Substitutions in an antibody Fv designed against a cation transporter dimerization domain-containing protein

The target was a cation transporter dimerization domain-containing protein from Bacillaceae.

Target sequence: YKDIIFANEGVKGLKDIRRRNYGNNEVIDVVILVDANLEITEAHDVASVVEKKMVEEQGVYEVHVHVEPKEA

Starting Fv, numbered sequentially along each chain: VH: QVQLVQSGAEVKKPGSSVKVSCKASGGISNNLRLSWVRQAPGQGLEWMGGIVPSYDYANYAQKFQGRVTITADESSAYMELSSLRSEDTAVYYCATRYSTQPFTGFHYWGQGTLVTVSS VL: DIQMTQSPSTLSASVGDRVTITCRASQNILYYLAWYQQKPGKAPNLLIYKASNLHTGVPSRFSGSGSGTEFTLTISSLQPDDLATYYCQQLVFLSTFGQGTKVEVK

All structures and binding effects described here were computed, not measured.

The first step combined heavy-chain T100F with light-chain Y31F/F93L. Thr100 had rested on target Asp35, Tyr31 had grazed target Thr41, Glu42 and Asp45, and Phe93 had lain against target Ile4, Ala7 and Lys53. The variant was predicted to bind far worse, leaving the starting design as the baseline. It could not be placed reliably on the target, so the cause remained unclear.

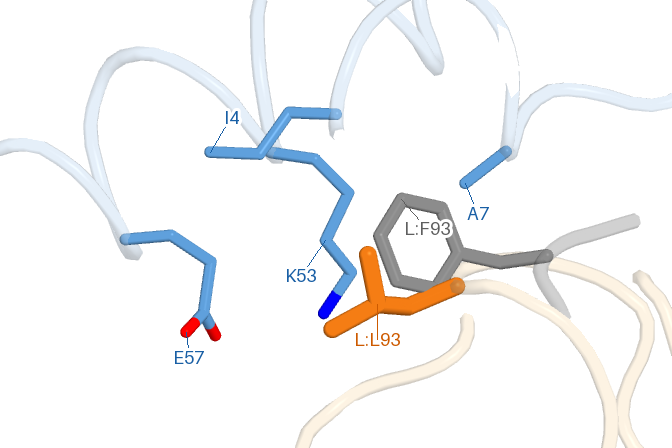
Light-chain F93L is shown with target Ile4, Ala7 and Lys53 (old side chain gray, new orange, target blue). These views use one predicted model apiece and draw its polar contacts as dashes; a bond that most other predictions lack is treated as absent in the text.

The second step made heavy-chain N30W/S99K and light-chain L91H. Asn30 had no steady partner, Ser99 had brushed target Lys12 and Asp35, and Leu91 had contacted target Glu9. The set was computed to be highly unfavorable and was discarded. No dependable complex emerged to explain why.

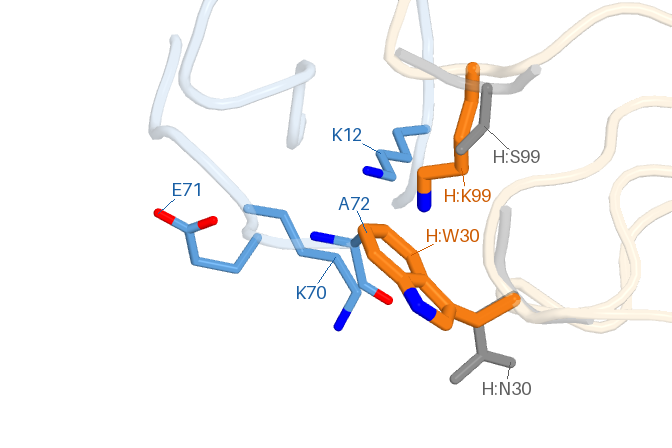
Heavy-chain N30W/S99K is overlaid on the baseline pose, with target Lys12, Lys70, Glu71 and Ala72.

Heavy-chain R33I/Y55V/N59S came next. All three original residues had hydrogen-bonded to the target backbone: Arg33 at Phe6, Glu9 and Val11, Tyr55 at Leu14, and Asn59 at Phe6. By the model, this variant was far less likely to bind, and it was dropped. Its position was uncertain, but removing those bonds together was a plausible cause.

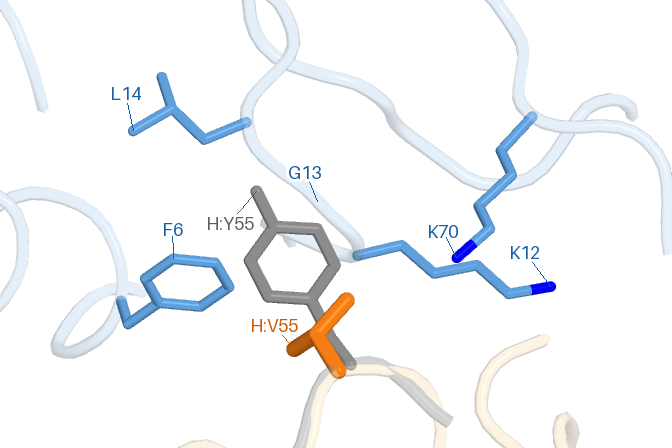
Heavy-chain Y55V is shown with target Phe6, Gly13 and Leu14.

In the fourth step, heavy-chain Y55E/Y57F replaced two tyrosines that touched target Phe6 and hydrogen-bonded to target Leu14 and Asp3, respectively. The pair was predicted to be advantageous and entered the baseline. Those bonds disappeared, but Glu55 formed a salt bridge with target Lys70, and Phe57 still covered target Lys2, Asp3 and Phe6. The charge pairing may have outweighed the losses, although neither substitution was tested alone.

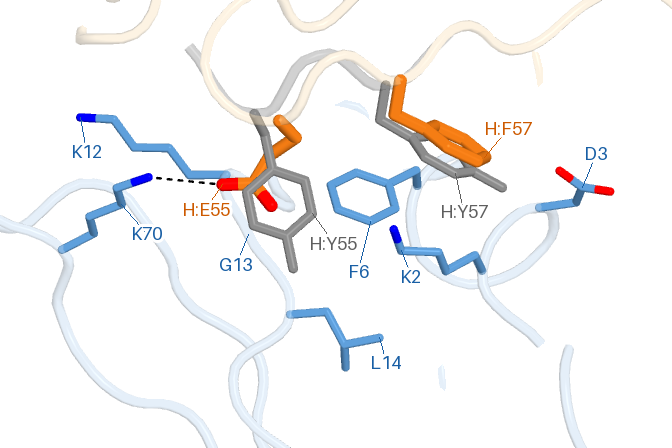
Heavy-chain Y55E/Y57F is shown with target Asp3, Phe6, Leu14 and Lys70.

Light-chain Y31K then altered a residue that only skimmed target Thr41, Glu42 and Asp45. It was expected to enhance affinity and was carried forward. Lys31 made a salt bridge with target Glu42, suggesting that a flexible, positive side chain suited this acidic helix better than a loosely placed ring.

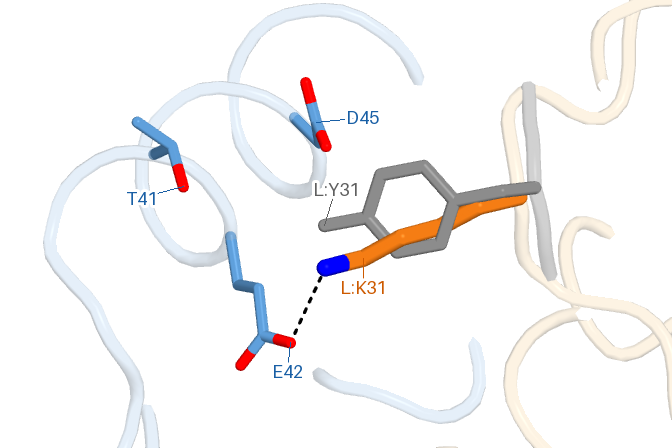
Light-chain Y31K is shown with target Thr41, Glu42 and Asp45.

The sixth step was heavy-chain F57K/N59M/S99R. Phe57 had covered target Lys2, Asp3 and Phe6, Asn59 had bonded to the target backbone at Phe6, and Ser99 had made only marginal contact. Predicted to be severely damaging, the set was rejected. Lys57 gained a salt bridge with target Asp3, but Met59 lacked the backbone bond and Arg99 found no steady partner. Heavy-chain Arg33 and Arg97 also released the backbone of target Glu9, so the losses may have exceeded the gains.

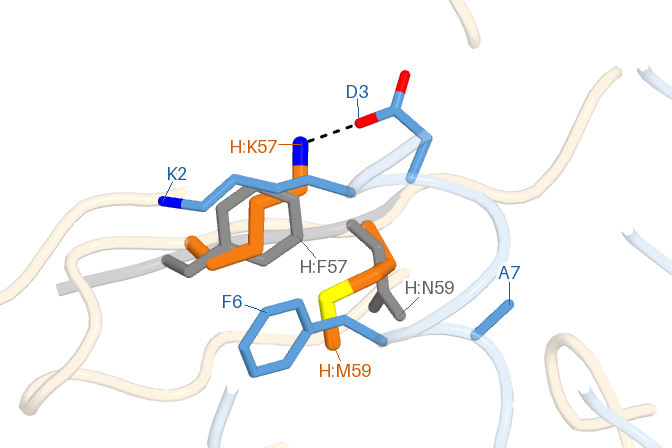
Heavy-chain F57K/N59M is shown with target Lys2, Asp3, Phe6 and Ala7.

Heavy-chain E55R/F103H changed the partner of target Lys70 and a ring seated against target Glu9, Gly10, Leu38 and Val46. Much worse binding was predicted, and the baseline stood. Arg55 lost steady contact, perhaps repelled by that lysine. The more polar His103 hydrogen-bonded to target Glu42 but left the hydrophobic leucine and valine. Either change could have been responsible.

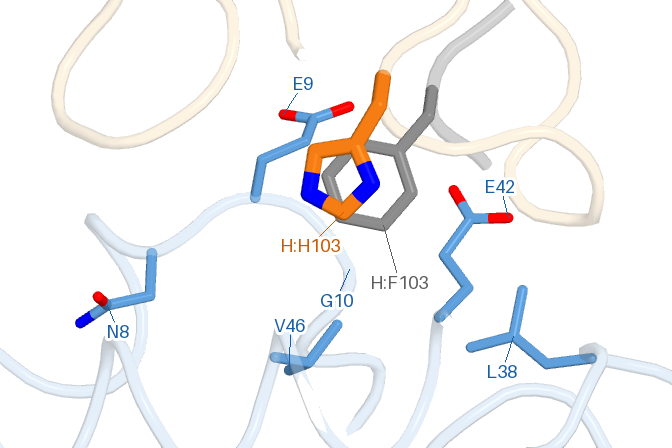
Heavy-chain F103H is shown with target Glu9, Leu38, Glu42 and Val46.

The eighth step, light-chain Y32F, concerned a tyrosine that lay on target Glu42 and Asp45 and hydrogen-bonded to the latter. It was computed to be strongly unfavorable and was not kept. Phe32 preserved the packing without the bond, pointing to the hydroxyl as the important group.

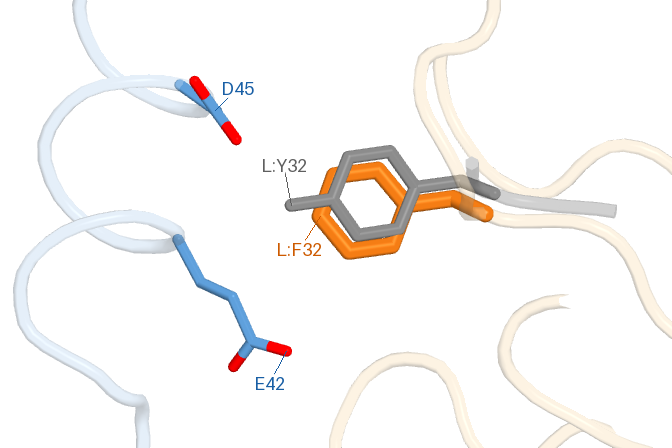
Light-chain Y32F is shown with target Glu42 and Asp45.

Light-chain Y32H replaced the same partner of target Glu42 and Asp45. It was expected to reduce affinity sharply, so Tyr32 stayed. His32 scarcely reached the aspartate, and heavy-chain Phe103 lost its backbone bond to target Glu9. Histidine can donate a hydrogen bond but was probably too short here.

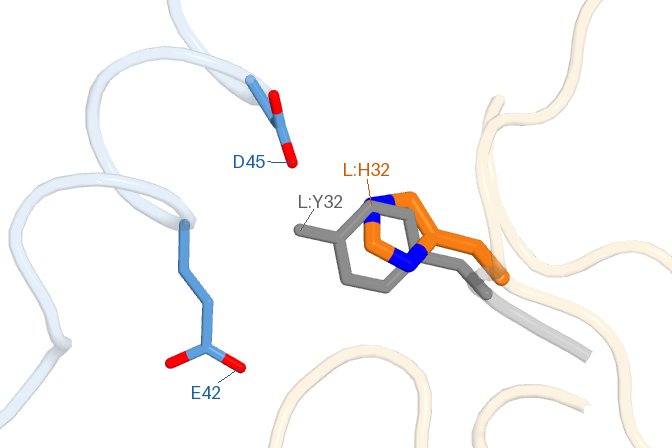
Light-chain Y32H is shown with target Glu42 and Asp45.

The tenth step joined heavy-chain L32N/Y98E, at positions without steady target contact, to light-chain L91S, where leucine touched target Glu9. The variant was predicted to bind better and became the baseline. Asn32 and Glu98 stayed unengaged, whereas Ser91 hydrogen-bonded to target Glu9 through both backbone and side chain, and nearby heavy-chain bonds rearranged. A small hydroxyl-bearing residue plausibly suited that carboxylate better than leucine, though its contribution was not isolated.

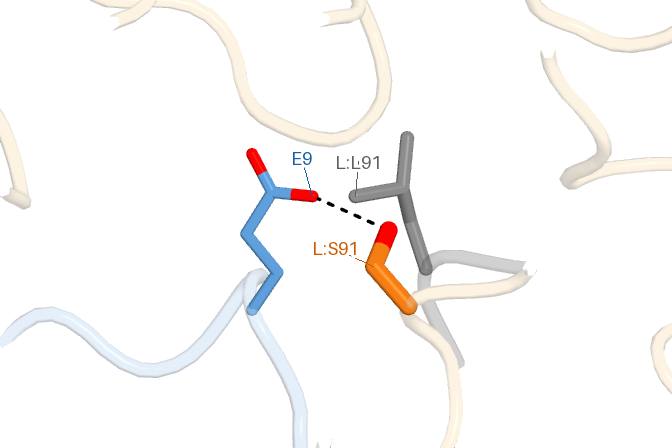
Light-chain L91S is shown with target Glu9.

Heavy-chain Q101G was then paired with light-chain K31Y. Gln101 had hydrogen-bonded to target Asp35, and Lys31 had bridged to target Glu42. The model rated the variant less likely to bind, and it was set aside. Both new residues made only glancing contact, and heavy-chain Thr100 also lost its bond to target Asp35. The result agreed with the fifth step's preference for lysine, leaving the glycine's share unknown.

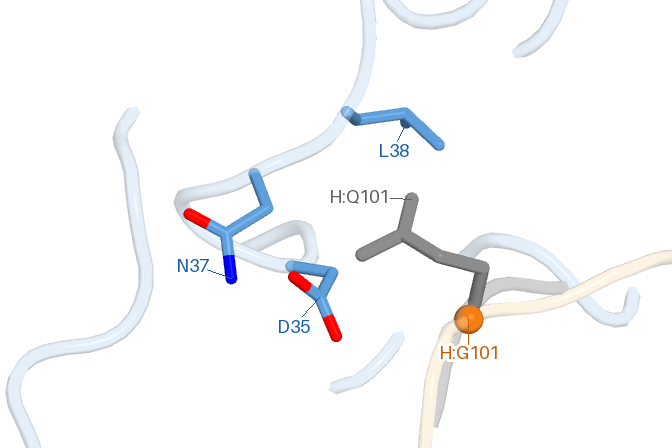
Heavy-chain Q101G is shown with target Asp35, Asn37 and Leu38.

The twelfth step was heavy-chain T100R/Q101H/P102H. Thr100 and Gln101 had bonded to target Asp35, while Pro102 had nestled against target Glu9, Gly10 and Leu38. The set was computed to be unfavorable and was not adopted. His102 touched target Lys12, Asp35 and Leu38, but Arg100 and His101 made little or no contact. The missing hydrogen bonds, and perhaps the loss of proline's rigidity, may have contributed.

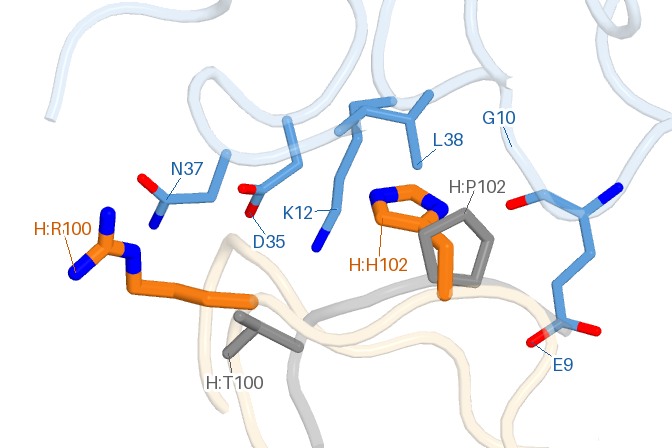
Heavy-chain T100R/P102H is shown with target Lys12, Asp35, Asn37 and Leu38.

Heavy-chain F57Q and light-chain F93Y altered two rings, the first on target Lys2, Asp3 and Phe6, the second on target Ile4, Ala7 and Lys53. Predicted binding was essentially unchanged, and the baseline was retained. Gln57 hydrogen-bonded to target Asp3 and Tyr93 kept its neighbors, while light-chain Ser91 lost its side-chain bond to target Glu9. Gains and losses may have balanced.

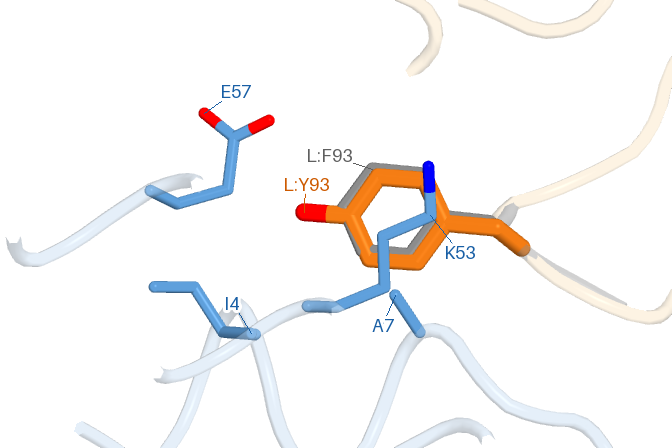
Light-chain F93Y is shown with target Ile4, Ala7, Lys53 and Glu57.

Heavy-chain F57D/N59E followed, at two residues that each contacted target Asp3 and Phe6. The pair was predicted to be damaging and was discarded. Both new carboxylates sat near target Asp3, suggesting repulsion, and heavy-chain Arg33 lost its bonds to the target backbone at Asn8 and Val11.

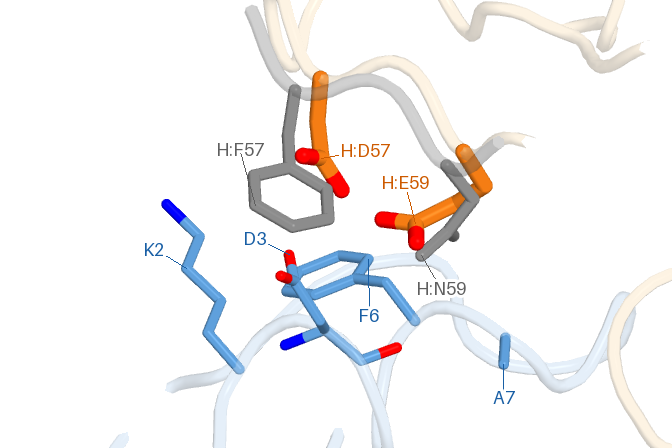
Heavy-chain F57D/N59E is shown with target Lys2, Asp3, Phe6 and Ala7.

The fifteenth step combined heavy-chain V52I, where valine touched target Phe6, with light-chain F93Y, at the ring on target Ile4, Ala7 and Lys53. The pair was predicted to be tolerated without clear gain and was not carried forward. Contacts were unchanged, consistent with such conservative replacements.

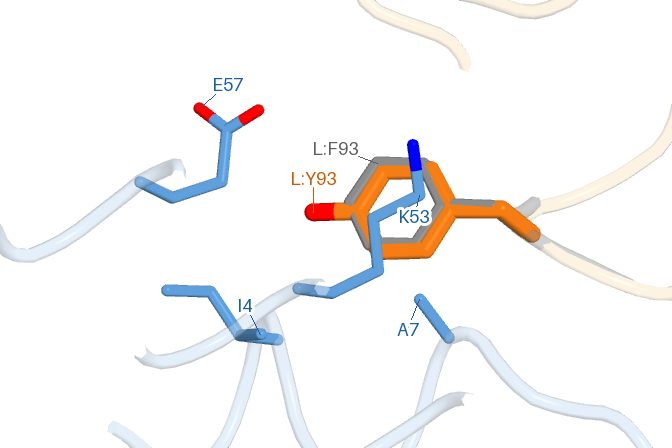
Light-chain F93Y is shown beside target Ile4, Ala7 and Lys53.

The best design was the baseline from the tenth step, carrying heavy-chain L32N/Y55E/Y57F/Y98E and light-chain Y31K/L91S. It was predicted to bind far better than the starting Fv, with a confidently modelled interface.

Final sequence: VH: QVQLVQSGAEVKKPGSSVKVSCKASGGISNNNRLSWVRQAPGQGLEWMGGIVPSEDFANYAQKFQGRVTITADESSAYMELSSLRSEDTAVYYCATRESTQPFTGFHYWGQGTLVTVSS VL: DIQMTQSPSTLSASVGDRVTITCRASQNILKYLAWYQQKPGKAPNLLIYKASNLHTGVPSRFSGSGSGTEFTLTISSLQPDDLATYYCQQSVFLSTFGQGTKVEVK

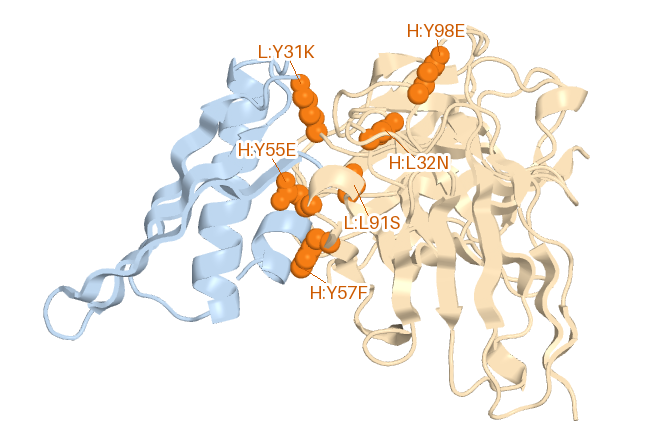
The final complex is shown with the target pale blue, the binder pale orange and the substituted side chains as orange spheres.

Overall, the predictions favored positive charges and hydrogen-bond donors facing the target's acidic residues. The firmest evidence, from single substitutions, supported light-chain Lys31 at target Glu42 and light-chain Tyr32 at target Asp45. The target's Glu9 loop was held by heavy-chain Arg33 and Arg97 and the small, polar light-chain Ser91, while heavy-chain Thr100 and Gln101 bonded to target Asp35. Combined substitutions suggested keeping nonpolar heavy-chain Pro102 and Phe103 against target Leu38 and Val46, and an acidic residue at heavy-chain position 55 opposite target Lys70.

Along the target's first helix, the model accepted valine or isoleucine at heavy-chain 52, phenylalanine or glutamine at heavy-chain 57, and phenylalanine or tyrosine at light-chain 93. It disfavored variants that put acids beside target Asp3, reversed the charge facing target Lys70, removed several bonds to the target backbone, or lost the hydroxyl of light-chain Tyr32.